The target was an E3 ubiquitin protein ligase from Pancrustacea, possibly a single domain of it.

Target sequence: MEEYQSQIGEAQTLLGEKTAALERENFRLRRVQEEVAALRRRLERAQRMELAGTADEVLQEEVREYKEQLTCPSCKVKKKDAVLTKCFHVFCFDCLRTRYETRQRKCPKCNAAFGANDYHRLYLS

Starting minibinder sequence: EEERRRREEALEELERRFEEAFADARERAERYPGLGGFELRDFAILRLSRMGDEAEEFFAETPPSEEAREAMAEKALRFIRRFQRRR

Modelled complex:
Amino acid sequence: MEEYQSQIGEAQTLLGEKTAALERENFRLRRVQEEVAALRRRLERAQRMELAGTADEVLQEEVREYKEQLTCPSCKVKKKDAVLTKCFHVFCFDCLRTRYETRQRKCPKCNAAFGANDYHRLYLS
Amino acid sequence: EEERRRREEALEELERRFEEAFADARERAERYPGLGGFELRDFAILRLSRMGDEAEEFFAETPPSEEAREAMAEKALRFIRRFQRRR
């Protein structure tokens, strides 16, 4: 009887350790996937710039890049209009508010924790 | 004491980079007035986005203390307010 209870306790401890390890690896995987996506975009840009034959085509590529960089990297739909003052990463306000309200209070880009006073809307007129 | 001096130098360098970024944003807005409808605020947001990545890289070798991080946040908000002044 006591032997089985001890084995269950040891198994529960091991399960907890493996679960935590899996979560750490999932975070690392997500970061690597984001880096790969960023590198693919850099490659595509370099290829388009190599194919550009006129100054007008180079300018059009810059416009495309600027429009992409102005888009919230979390939702990829709304424009950036809020900043996390702990890490200075920028997103749309709705994404940051929703993450705060749902207790997912970590920066979507660098995972830095943020509180109620750490995200601010940018009223750039 | 040497770490405190390094932190002060890092904060001063970051402030210089913010001033440089906002000056660059103004210059680009003047140079590209009809480019896709971009305004000064758009270029300010582009530069602020880059500053987040640069700040993380800049402090990777000498991580900031919590006090230094708070000072950086205050400086960043001050610069952002410069673009929010009357319009």

Every structure and effect described here came from computational prediction, and none was measured.

## Variant 1: position 55

Substituting A to L at position 55, in the binder's second helix, strengthened the modelled interaction. Both side chains lay against target F88, but leucine offered more nonpolar surface and probably covered the aromatic ring more fully. This variant became the template.

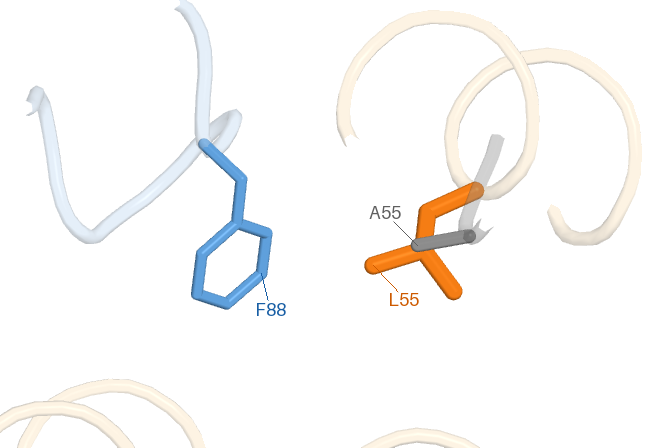
A to L at position 55 beside target F88, with the old side chain gray, the new one orange and target residues blue. In every panel, a dashed line is a polar contact in that particular model; the text counts only contacts that most of the models share.

## Variant 2: position 73

A to L at position 73, in the third helix, was predicted to impair binding. Alanine had rested on target T85, and leucine reached F88 as well. However, binder L14 lost target F88 and binder L77 lost target H120, suggesting that the added bulk displaced useful neighbours. The template kept A73.

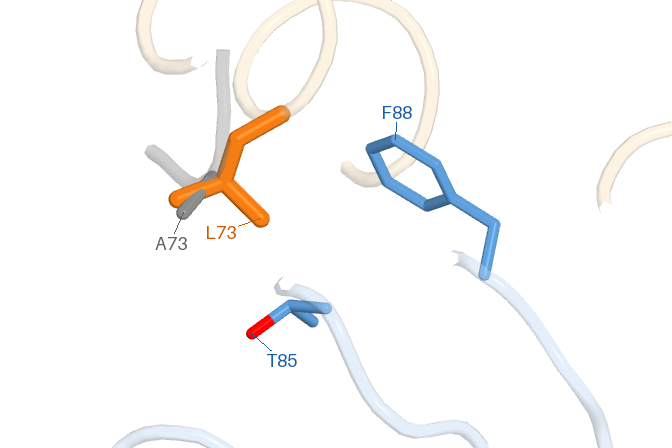
A to L at position 73, with target T85 and F88.

## Variant 3: position 56

With E to A at position 56, the modelled interaction was essentially unchanged. This second-helix glutamate had only grazed target H89 and C110, and alanine made no lasting contact. The acidic side chain apparently contributed little here, and the template stayed as it was.

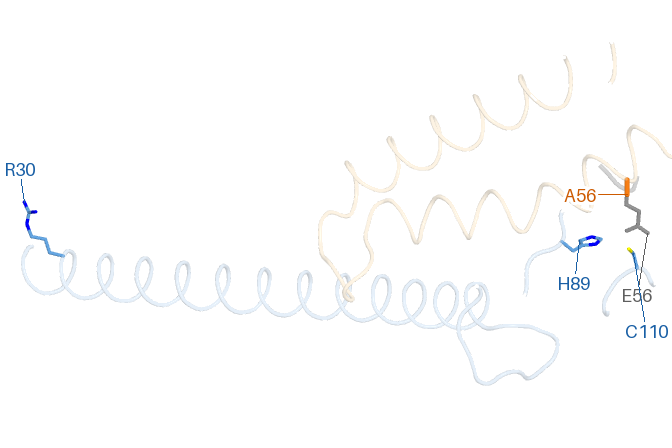
E to A at position 56, with target R30, H89 and C110.

## Variant 4: positions 22, 35 and 43

Combining F to L at position 22, L to S at position 35 and F to M at position 43 made the modelled interaction much weaker. The binder could no longer be placed reliably, so the new contacts were unknown. In the template, loop residue L35 had covered target L59 and V63, and binder F43 had met target Y66. Binder F22 had no stable contact with the target, though it may have supported the fold. Lost hydrophobic surface was a plausible cause, but no single substitution could be blamed.

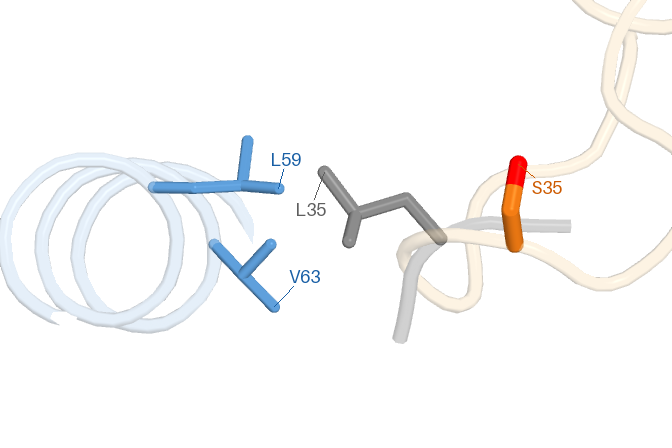
L to S at position 35, with target L59 and V63.

## Variant 5: positions 43 and 50

F to V at position 43, together with R to P at position 50, was predicted to impair binding severely and left the complex without a dependable structure. Valine removed the ring that had leaned on target Y66. Binder R50 had not steadily engaged the target, but proline lacks a backbone amide hydrogen and could have disrupted the second helix. Either change might have been responsible.

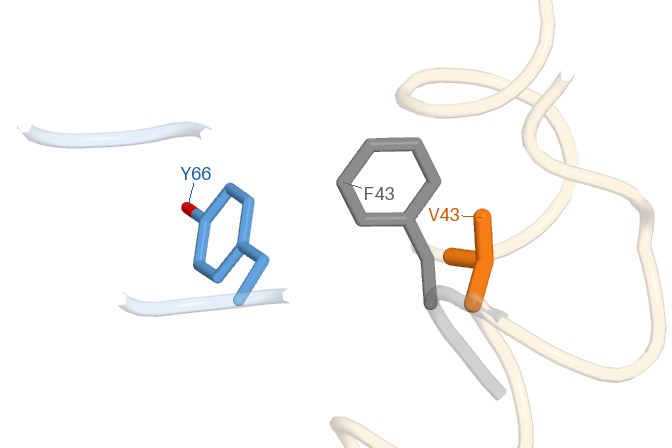
F to V at position 43, with target Y66.

## Variant 6: positions 14 and 45

The modelled interaction weakened sharply with L to Q at position 14 and I to V at position 45. In the first helix, L14 had touched target F88, and the polar glutamine gave up that contact. Binder V45 preserved the isoleucine's contacts with target L70 and K80 and also met L124. The loss at F88 was the more visible explanation, although the smaller valine could also have fitted less snugly.

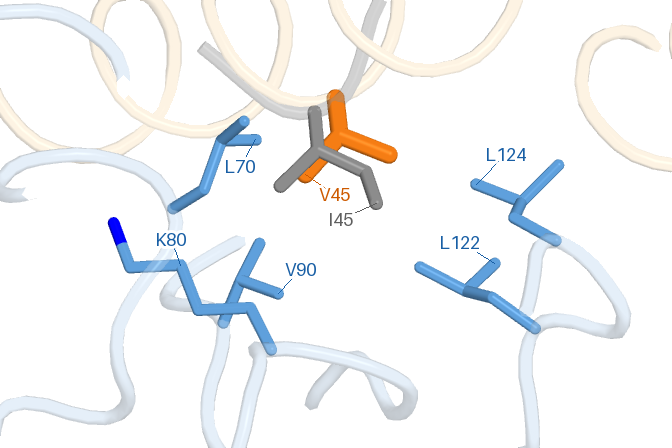
I to V at position 45, with target L70, K80, V90, L122 and L124.

## Variant 7: positions 22, 46 and 69

F to Y at position 22, L to M at position 46 and R to D at position 69 together gave a weaker modelled interaction. Binder position 22 remained out of steady contact, and M46 met target Y66, Q69 and L70 as leucine had. Binder D69 formed a salt bridge with target K86, which arginine had only brushed. These contacts did not explain the decline, and the template was retained.

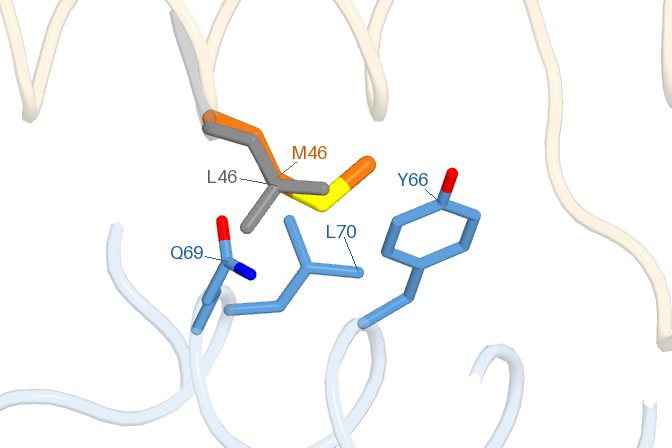
L to M at position 46, with target Y66, Q69 and L70.

## Variant 8: positions 51 and 84

Pairing M to Y at position 51 with Q to I at position 84 was predicted to impair binding. Tyrosine stayed on target F88, while isoleucine kept target L124 but lost the glutamine's contact with Y123. Binder E56 gained a salt bridge to target R31, yet binder L14, L35 and L77 separated from target F88, L59 and T85, respectively. Such scattered changes suggested a shifted fit that could not be traced to either substitution.

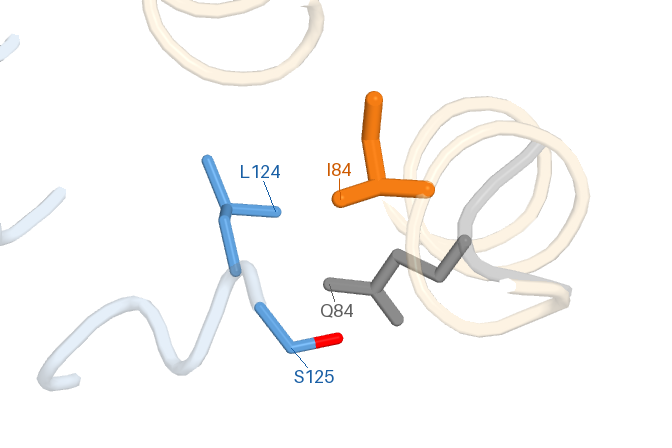
Q to I at position 84, with target L124 and S125 and the old binder laid onto the new pose.

## Variant 9: position 51

On its own, M to F at position 51 weakened the modelled interaction. The new ring on the second helix touched target F88, as methionine had, but binder L14 again lost that residue. A new salt bridge from binder R28 to target E62 did not compensate. Both aromatic replacements at position 51 were consistent with a space better suited to flexible methionine, which remained in the template.

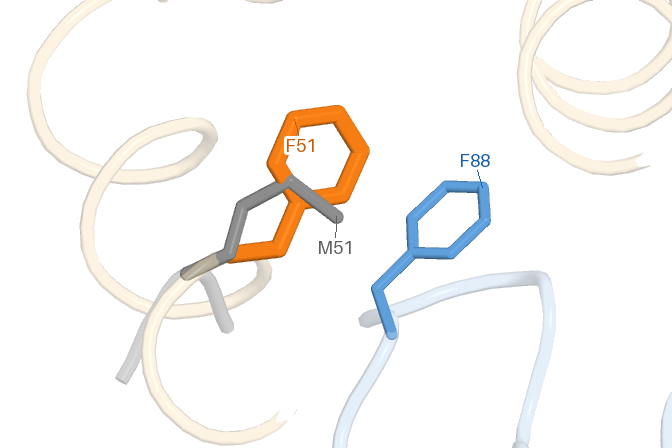
M to F at position 51, with target F88.

## Variant 10: position 57

E to D at position 57, on the second helix, left predicted binding about the same. Glutamate had lacked a consistent partner, whereas aspartate formed a salt bridge with target R31. An exposed ion pair competes with water, which may explain the lack of benefit. The substitution was not carried forward.

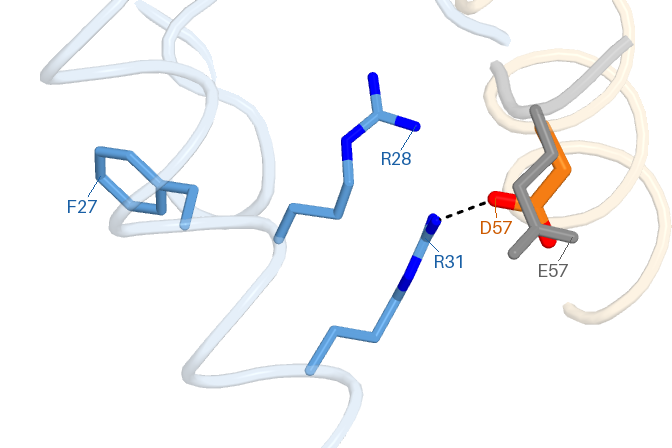
E to D at position 57, with target F27, R28 and R31.

## Variant 11: position 38

F to G at position 38 made the modelled interaction far weaker, and no reliable binding arrangement emerged. From the loop before the binder's second helix, F38 had nestled among V63, Y66, K67 and L70 on the target's helix. Glycine removed the whole side chain and probably loosened the loop. This isolated substitution pointed to F38 as a hydrophobic anchor.

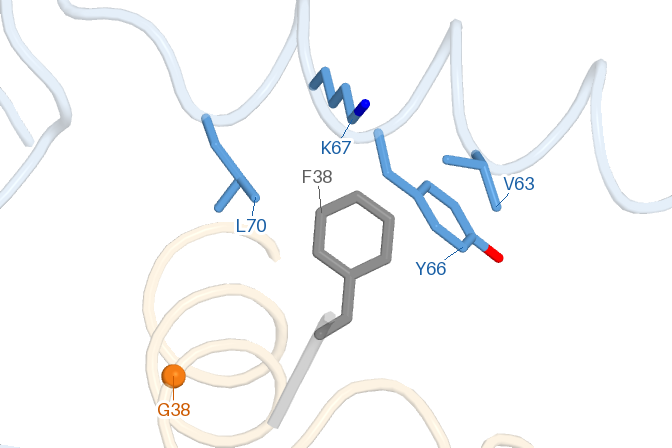
F to G at position 38, with target V63, Y66, K67 and L70 and the variant laid onto the earlier design's pose.

## Variant 12: position 72

Predicted binding was impaired by M to F at position 72, in the third helix. Both residues contacted target F88, but with phenylalanine present, binder L14 no longer did. As at positions 51 and 73, extra bulk seemed to crowd the group surrounding F88. The template kept M72.

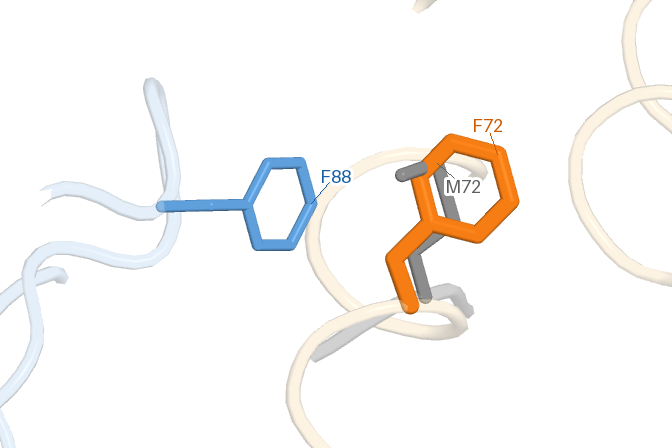
M to F at position 72, with target F88.

## Variant 13: positions 28 and 84

R to L at position 28 and Q to R at position 84 together made the modelled interaction much stronger. In the first helix, leucine gave up the arginine's hydrogen bond to target Y66 and only skimmed that residue. In the third, R84 retained target Y123 but not L124. The contacts thus offered no clear reason for the gain. Leucine may have steadied the binder, or arginine may have suited the target's nearby C terminus, but neither was tested alone. Both entered the template.

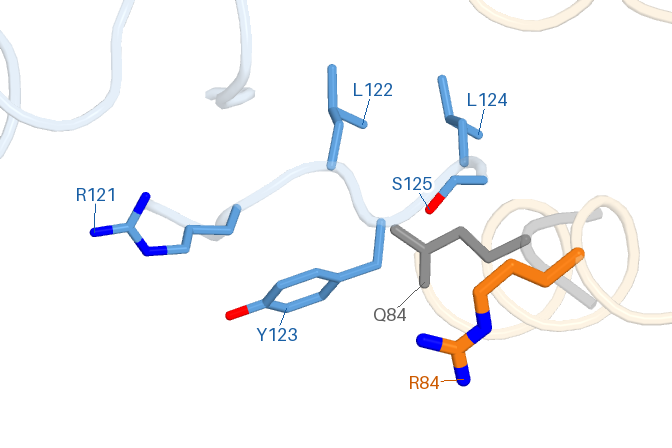
Q to R at position 84, with target R121, L122, Y123, L124 and S125.

## Variant 14: positions 46, 69 and 87

L to I at position 46, R to Q at position 69 and R to Q at position 87 were jointly predicted to improve binding. Isoleucine kept the contacts with target Y66, Q69 and L70, perhaps with a better fit. Binder position 69 went from a hydrogen bond with the backbone of target K86 to a glancing touch, and binder E66 lost its salt bridge to that lysine. Binder position 87 had no stable partner before or after. The source of the gain was unclear, but the polar contacts at K86 appeared dispensable. This variant became the template.

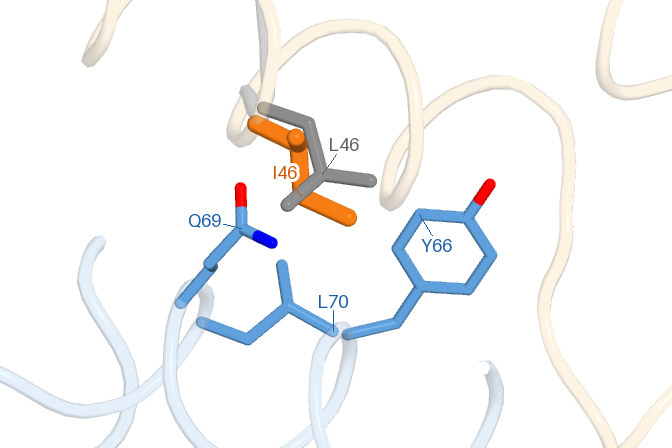
L to I at position 46, with target Y66, Q69 and L70.

## Variant 15: positions 49 and 80

The modelled interaction became weaker with S to D at position 49 and I to L at position 80. On the second helix, serine had hydrogen-bonded to target K80. Aspartate formed salt bridges with target K80 and K109, lay against V90 and hydrogen-bonded to its backbone. Binder position 80 kept target L122, while binder E56 lost target H89. The richer polar network brought no net benefit, and neither substitution was kept.

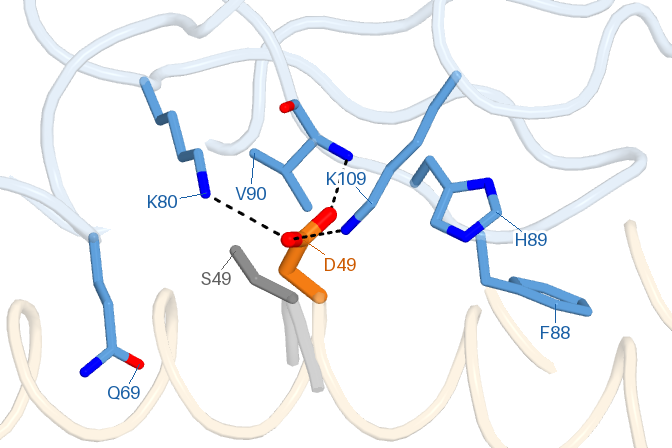
S to D at position 49, with target Q69, K80, F88, H89, V90 and K109.

## Variant 16: positions 38 and 49

F to L at position 38, combined with S to D at position 49, was predicted to impair binding greatly. Leucine held target V63 and Y66 but fell short of K67 and L70. Aspartate again paired with target K80 and K109, while binder D42 lost its salt bridge to target K79 and binder R41 left target S125. Both the smaller anchor and the added charge could have contributed.

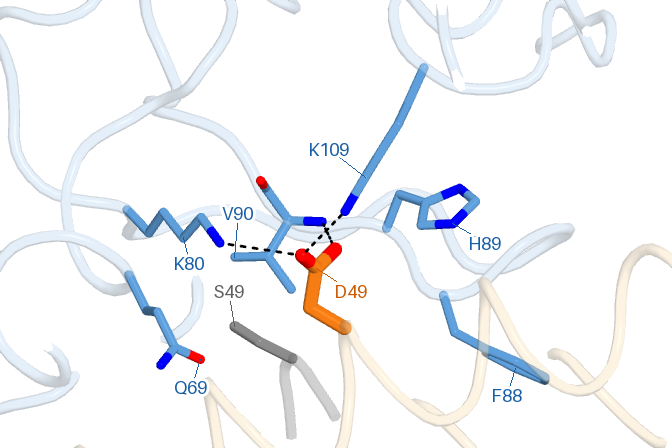
S to D at position 49, with target Q69, K80, F88, H89, V90 and K109.

## Variant 17: positions 41 and 46

A much weaker modelled interaction followed R to Q at position 41 and I to L at position 46. Binder position 46 kept the same partners. At the start of the second helix, glutamine retained target L124 but lost S125, where the longer, positive arginine may have complemented the end of the chain. Since earlier templates had accommodated L46, position 41 was the likelier cause, though this was not isolated.

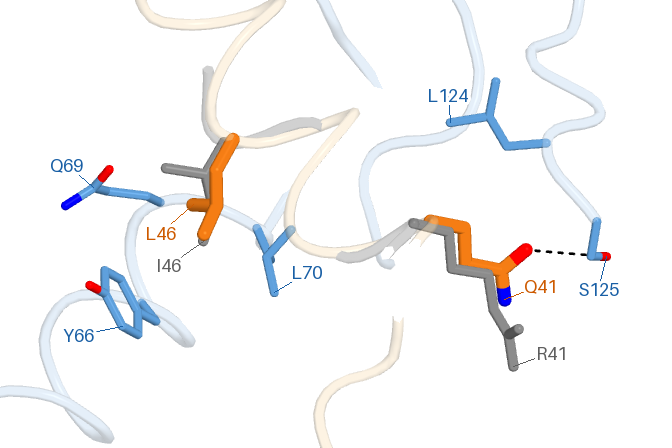
I to L at position 46 and R to Q at position 41, with target Y66, Q69, L70, L124 and S125.

## Variant 18: position 49

S to D at position 49 alone weakened the modelled interaction markedly. Aspartate again bridged target K80 and K109 and pressed against H89 and V90, while binder D42 lost target K79 and binder E56 lost target H89. Burying a carboxylate probably cost more than the new bonds returned. This substitution could therefore have accounted for the decline in variant 16 without the change at position 38. The milder decline in variant 15 hinted that L80 had partly offset it.

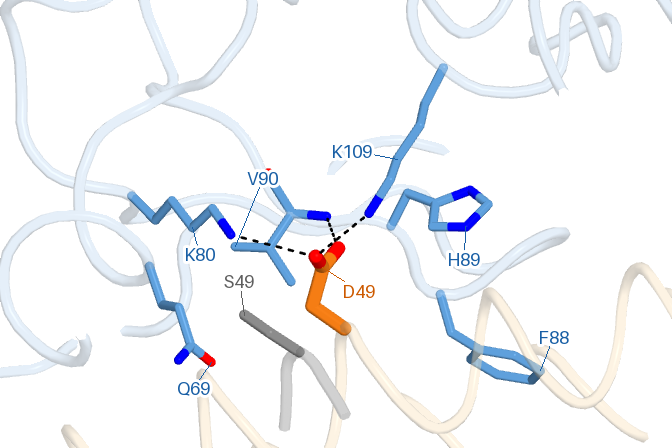
S to D at position 49, with target Q69, K80, F88, H89, V90 and K109.

## What the predictions favored

The best design was variant 14, with a confidently modelled interface and far stronger predicted binding than the start. It carried L28, I46, L55, Q69, R84 and Q87.

Final sequence: EEERRRREEALEELERRFEEAFADARELAERYPGLGGFELRDFAIIRLSRMGDELEEFFAETPPSEEAQEAMAEKALRFIRRFRRRQ

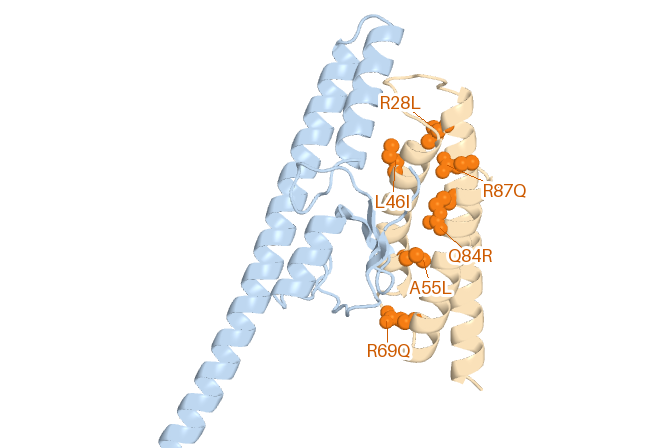
The final complex, with the target pale blue, the binder pale orange and the side chains that differ from the start as orange spheres.

The predictions favored hydrophobic coverage of the target helix bearing V63, Y66 and L70. Binder F38 was the clearest anchor, flanked by aromatic F43 and aliphatic L35, I45 and I46. Around target F88, they favored leucine at binder positions 14 and 55, methionine at 51 and 72, and alanine at 73. Enlarging position 55 helped, whereas added bulk at 51, 72 or 73 appeared to displace L14.

Along the target's C-terminal stretch, the best design placed nonpolar L77, I80 and F83 against H120, L122 and L124. Binder R41 lay by target S125, and binder R84 hydrogen-bonded to the backbone of target L122, although the evidence for both arginines came from combined substitutions. Near target K80, the predictions favored small, neutral S49, with binder D42 and D53 pairing with target K79 and K109.

The changes to avoid, on these predictions, were removing the F38 anchor, crowding target F88 and introducing aspartate at binder position 49. Proline in the second helix and polar replacements for L14 or L35 were also suspect, and an extra salt bridge was no assurance of stronger predicted binding.